Biochemist: The target is a VOC family protein from Actinomycetes: MGPLADAEVVAFVPSSDLTRSGKFFAEVLGLTIVEATLYAVVARGAGTTVRITLVNELAPQPFTVLGWVVPDIGRAVADLTEHGVVFLRYPGMPQDVAGVWASPSGDKVAWFADPDGNVLSLTEFAGQLVTGAC

The starting design is an 82-residue minibinder: EKRYRVKLKVRKIKKGGKLYFRFRLFFYDEDGNLLDVKTFLIEDKNGKFDSLDYEMEAILNEDELKKPLPIIFEMMYFFVRR

Predicted starting complex, target first:
Amino acid sequence: MGPLADAEVVAFVPSSDLTRSGKFFAEVLGLTIVEATLYAVVARGAGTTVRITLVNELAPQPFTVLGWVVPDIGRAVADLTEHGVVFLRYPGMPQDVAGVWASPSGDKVAWFADPDGNVLSLTEFAGQLVTGAC
Amino acid sequence: EKRYRVKLKVRKIKKGGKLYFRFRLFFYDEDGNLLDVKTFLIEDKNGKFDSLDYEMEAILNEDELKKPLPIIFEMMYFFVRR
């Protein structure tokens, strides 16, 4: 058992505008705001805590900083698109019309950005056969 | 601004009695000249030998090319995670 195996992970996401970011995470992504201060907004989803941290200057990176595993990426993409999310497209990459990339193993991924340009993602793992027996 | 093309090719190969995913990244300038090839071998410990013939590409500007191409590397994970 590793030293952090039972510890809850907190994800930190930079923001140049906490009000805007808080609205996005709450109203678009559906997380619950559990704390809001002048310097941070804390949002909580199923077993995940996201601390949105105010920064003076932000240079978003071209990699995923936070992502969600979803049971049905098509539904998730459709729902987020209805809430105004525009999924990222990379020229030449085999993404469908909604922005979903399917790997040869059947795993599916879609990328989008928060209001500051931080890259976020959704992943649907292809079902390995999993019995309902624990 | 100058554009570059990066092509990813993924194949399964057998080497030394083991199976591998072979990832090749081909870098081209906008005139189509091959500038570089990077090759990665990752053992496929769980797989049977089957054909895999996957290709994709991205068109990048010079600033994007300086970065490590993280979206492409994120995608590579999904080939080998099983």

How does it sit on the target?

Structural biologist: Its first helix lies across target strand residues, including W101 and W111, and the nearby loops. Its fourth strand meets target M93, W101 and P104. All structures and binding effects here are computed rather than measured. Each variant is compared with the reference, the best design so far.

Biochemist: What does the binder mutation E74K do?

Structural biologist: E74, on the helix, hydrogen bonds to target W111 and to both the side chain and backbone of T64. Lysine is predicted to be very harmful. The variant has no reliable placement, probably because lysine cannot accept those hydrogen bonds.

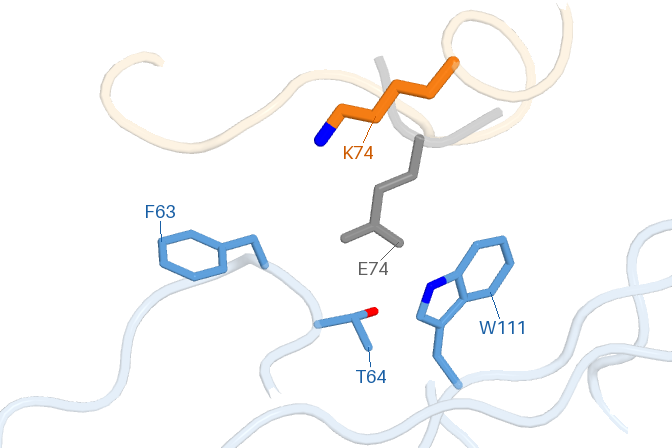
E74K overlaid on the reference pose, with the old side chain gray, the new one orange, and target F63, T64 and W111 blue. Throughout, dashed lines are the polar contacts of just the one model drawn; a bond that most other predictions lack is treated as absent in the text.

Biochemist: And F78I?

Structural biologist: Helix residue F78 rests against target W101, D107, V109, T123 and F125, while its backbone hydrogen bonds to S105. The mutation brings a large predicted loss. No convincing complex emerges, and the smaller, branched isoleucine presumably cannot fill the ring's space.

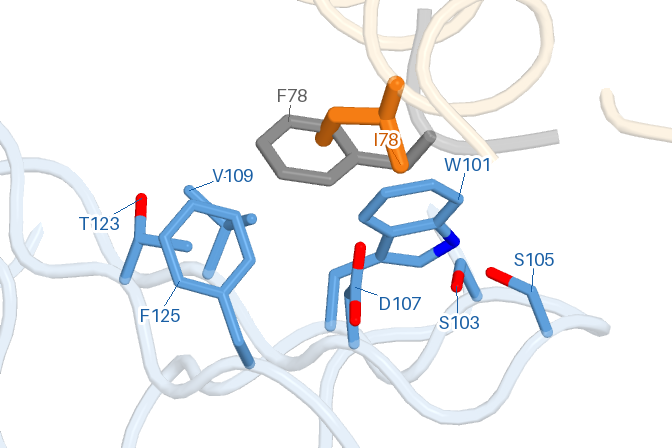
F78I among target W101, D107, V109, T123 and F125.

Biochemist: What about K67F?

Structural biologist: K67 sits early in the helix, with no consistent target contact. Phenylalanine is predicted to be helpful, so this variant becomes the reference. F67 has no consistent partner either, so the contacts leave the gain unexplained.

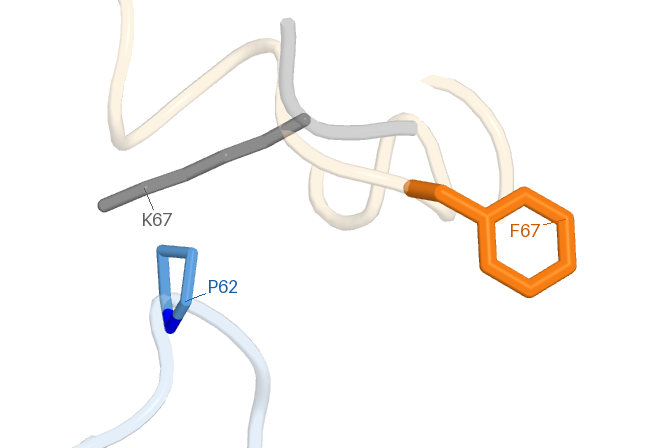
K67F with target P62.

Biochemist: How does E74Q fare?

Structural biologist: The glutamate bonds to target T64 and W111, and exchanging it for glutamine gives a predicted loss. The new contacts are uncertain. Since glutamine is about the same size, the charge or the pair of acceptor oxygens probably matters.

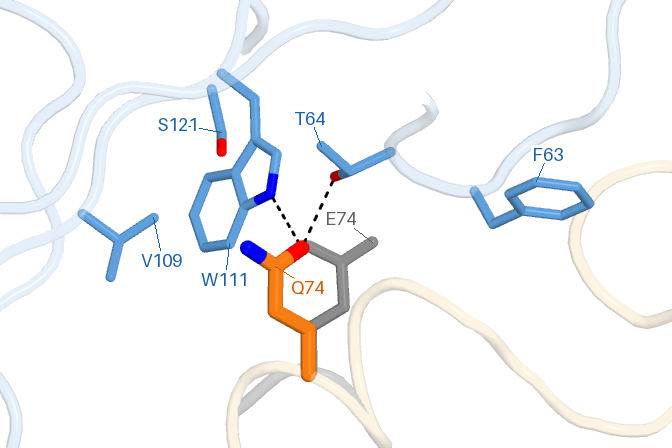
E74Q near target F63, T64 and W111.

Biochemist: What happens with R81M?

Structural biologist: R81, in the loop after the helix, lies against target D107 and F125 and forms a salt bridge with that aspartate. Methionine is predicted to be harmful. The binder's position becomes unclear, plausibly because a neutral chain cannot preserve the charge pair.

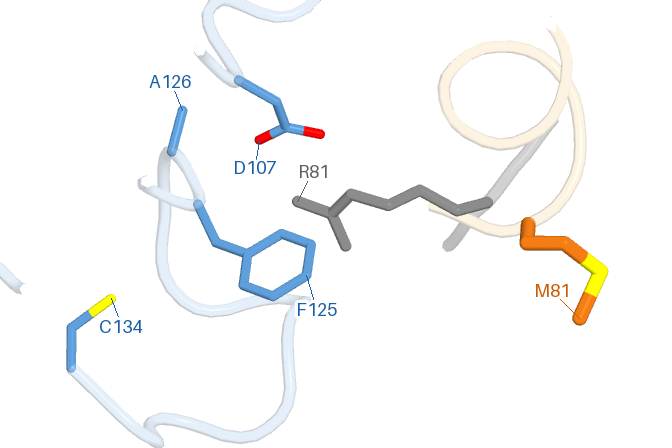
R81M beside target D107, F125 and A126.

Biochemist: And M75R?

Structural biologist: In the reference, helix residue M75 nestles among target M93, W101 and W111. The predicted loss is large. There is no dependable pose, and burying a charge among those nonpolar side chains is likely costly.

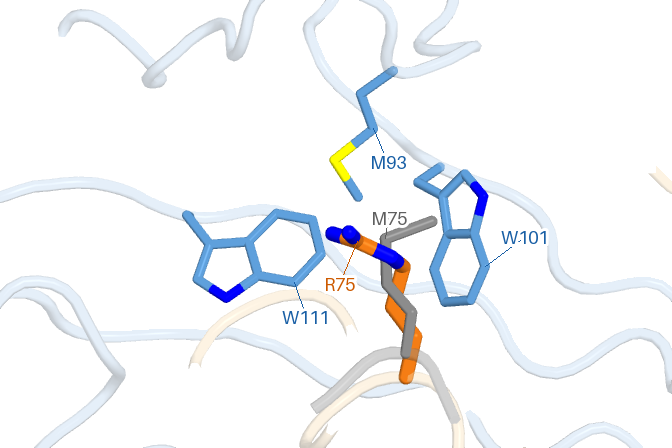
M75R among target M93, W101 and W111.

Biochemist: What does E74D do?

Structural biologist: It shortens the acid that reaches target T64 and W111, which is predicted to be harmful. Aspartate still hydrogen bonds to both side chains, and binder Y77 gains contact with target F125, but the packing against T64 and the bond to its backbone disappear. Glutamate's extra methylene seems to provide the necessary reach.

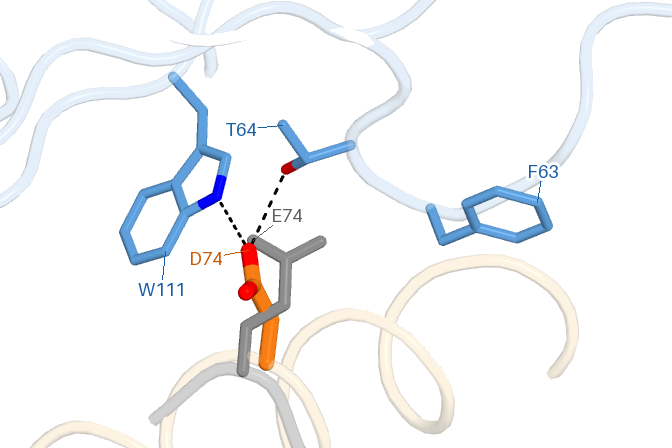
E74D near target F63, T64 and W111.

Biochemist: How about F79H?

Structural biologist: F79, late in the helix, leans on target W101 and P104. Histidine produces a large predicted loss. The variant cannot be placed with confidence, and a smaller, more polar ring probably suits that nonpolar patch poorly.

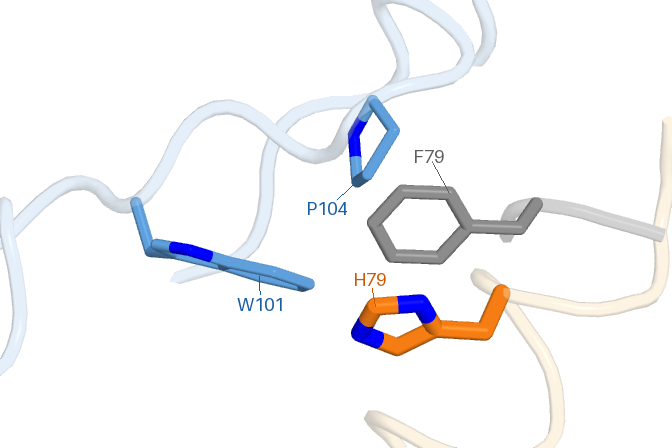
F79H beside target W101 and P104.

Biochemist: And E74L?

Structural biologist: This replaces the carboxylate bonded to target T64 and W111, and is predicted to be very harmful. No trustworthy arrangement results. Leucine would presumably cover those polar groups without offering them a partner.

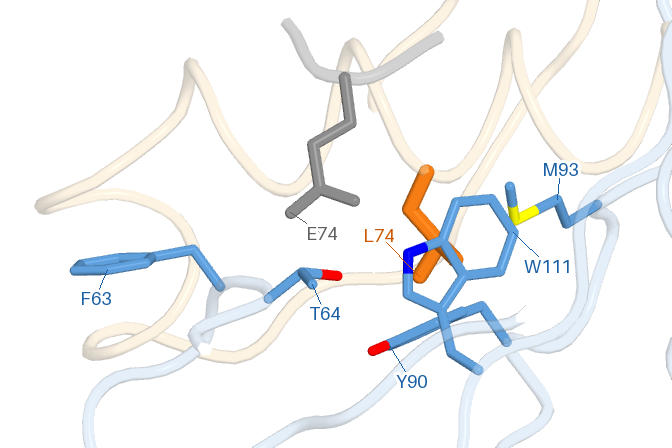
E74L overlaid on the reference pose near target F63, T64 and W111.

Biochemist: What about M75F?

Structural biologist: The methionine touches target M93, W101 and W111. With phenylalanine comes a large predicted loss. Its contacts are unresolved, but being nonpolar appears insufficient here: a rigid ring may crowd the two tryptophans.

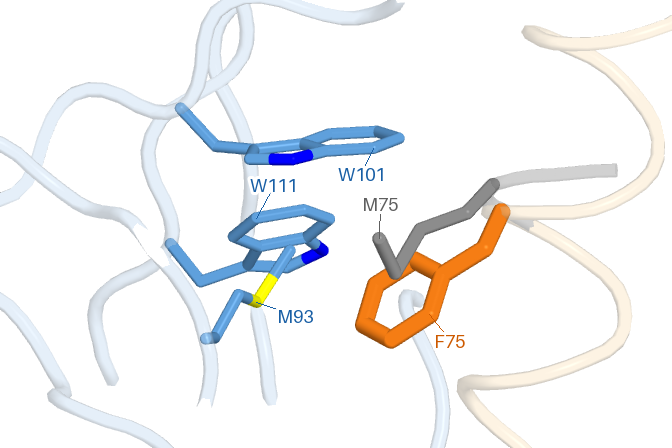
M75F among target M93, W101 and W111.

Biochemist: How does R81I fare?

Structural biologist: The arginine pairs with target D107 and touches F125. Isoleucine is predicted to be strongly harmful, leaving no well-defined complex. Like methionine, it cannot make the salt bridge, and its short, branched shape may be a further handicap.

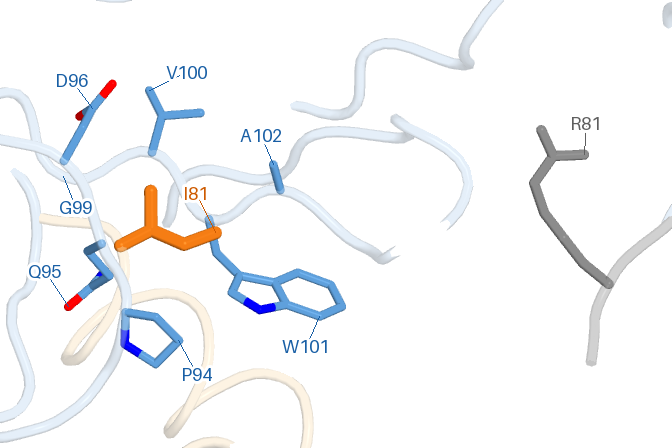
R81I overlaid on the reference pose, with target residues including P94, D96 and W101.

Biochemist: And F79S?

Structural biologist: The ring at this position covers target W101 and P104. Swapping it for serine means a large predicted loss and an uncertain pose. Together with the histidine variant, this suggests the patch needs a broad hydrophobic partner.

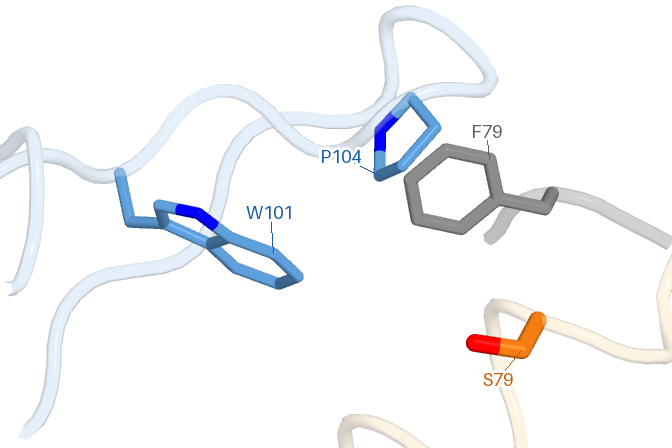
F79S beside target W101 and P104.

Biochemist: What happens with Y54K?

Structural biologist: Y54, on the binder's fourth strand, hydrogen bonds to target W101 and rests against P104. The mutation is predicted to be very harmful. No reliable pose remains, perhaps because lysine replaces neither the hydroxyl nor the flat ring against the proline.

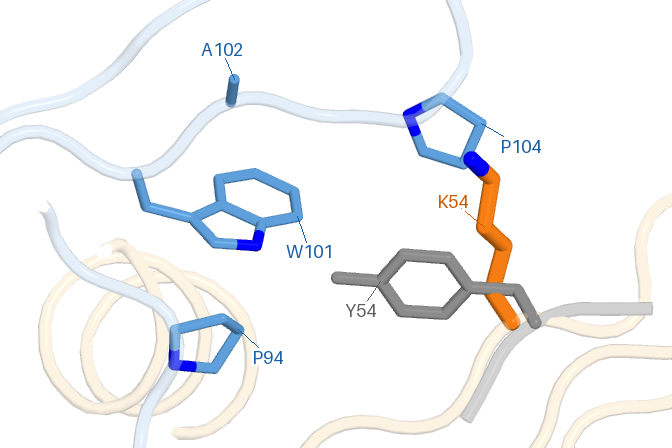
Y54K overlaid on the reference pose near target P94, W101 and P104.

Biochemist: What about M75I?

Structural biologist: M75 sits against target M93, W101 and W111. Isoleucine gives a predicted gain and joins K67F in the reference. It touches the same three residues, although binder L52 loses contact with target P104. The contacts alone don't explain the gain; a compact, less flexible side chain may fit without arginine's charge or phenylalanine's bulk.

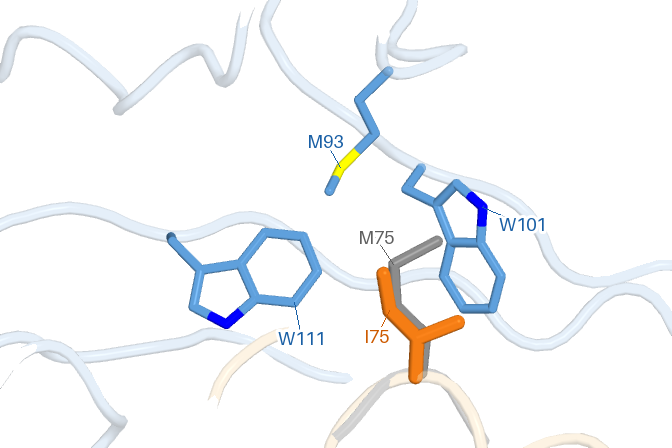
M75I among target M93, W101 and W111.

Biochemist: And P68I?

Structural biologist: P68, early in the helix, has no persistent target contact. The predicted gain is large, and this mutation also enters the reference. I68 now meets target Y90 and P91. Binder A58 and L60 also reach P91, and binder L52 regains target P104. Meanwhile, binder E57 and I59 lose their backbone hydrogen bonds to target M93 and P91, respectively, and I59 stops packing against that proline. The added nonpolar contact probably outweighs those losses, though removing the binder's proline may also let the helix settle differently.

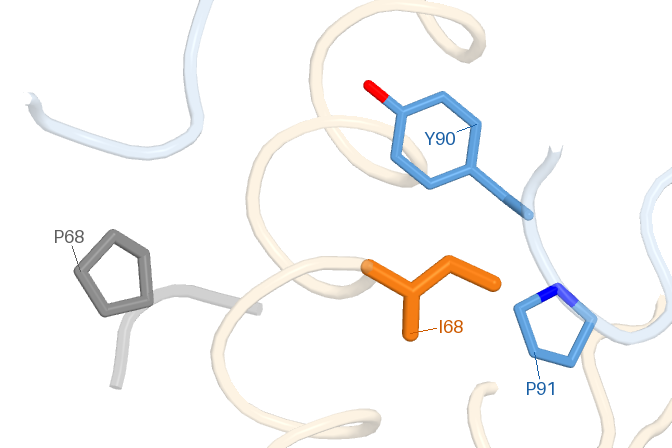
P68I near target Y90 and P91, with the old binder overlaid on the new pose.

Biochemist: What does F78N do?

Structural biologist: F78 spans target W101, D107, V109, T123 and F125. Asparagine is predicted to be very harmful, and the binder finds no clear placement. As with isoleucine, a smaller side chain likely leaves this mostly nonpolar site underfilled.

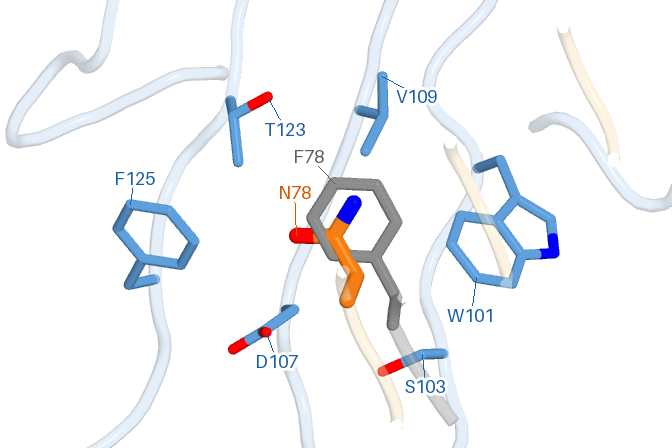
F78N among target W101, D107, V109, T123 and F125.

Biochemist: Which design comes out best overall?

Structural biologist: The one carrying K67F, P68I and M75I, with a large predicted gain over the start: EKRYRVKLKVRKIKKGGKLYFRFRLFFYDEDGNLLDVKTFLIEDKNGKFDSLDYEMEAILNEDELKFILPIIFEIMYFFVRR

Its interface is modelled with confidence. In this complex, binder F67 does touch target P62, and binder Y77 lies against target F125.

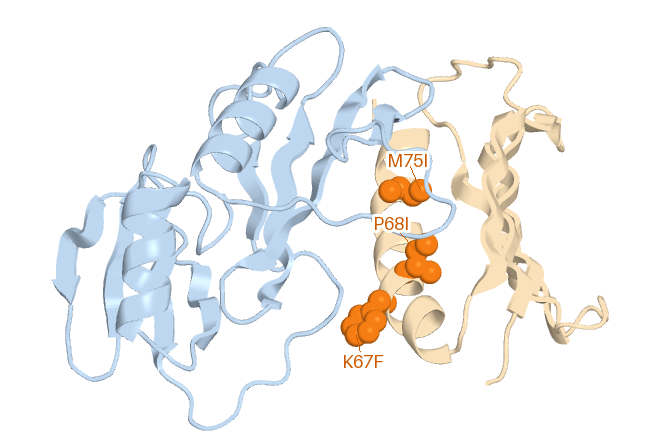
The whole final complex, with the target pale blue, the binder pale orange and the side chains that differ from the start as orange spheres.

Biochemist: So what does this target want from a binder?

Structural biologist: The predictions favor a hydrophobic helix face with precisely placed polar partners. On the binder, that means aromatic F78 and F79 around target W101, supported by Y54 from the binder's strand. It also means compact I75 among target M93, W101 and W111, and I68 against target Y90 and P91. Phenylalanine is favored over lysine at binder position 67, for less clear reasons.

For the polar contacts, the predictions favor glutamate at 74, with the charge and length to engage target T64 and W111, and arginine at 81 opposite target D107. They disfavor shortening or neutralizing that glutamate, making position 81 nonpolar, putting positive charge at 54, 74 or 75, placing a bulky ring at 75, and trading the rings at 78 and 79 for smaller or more polar side chains.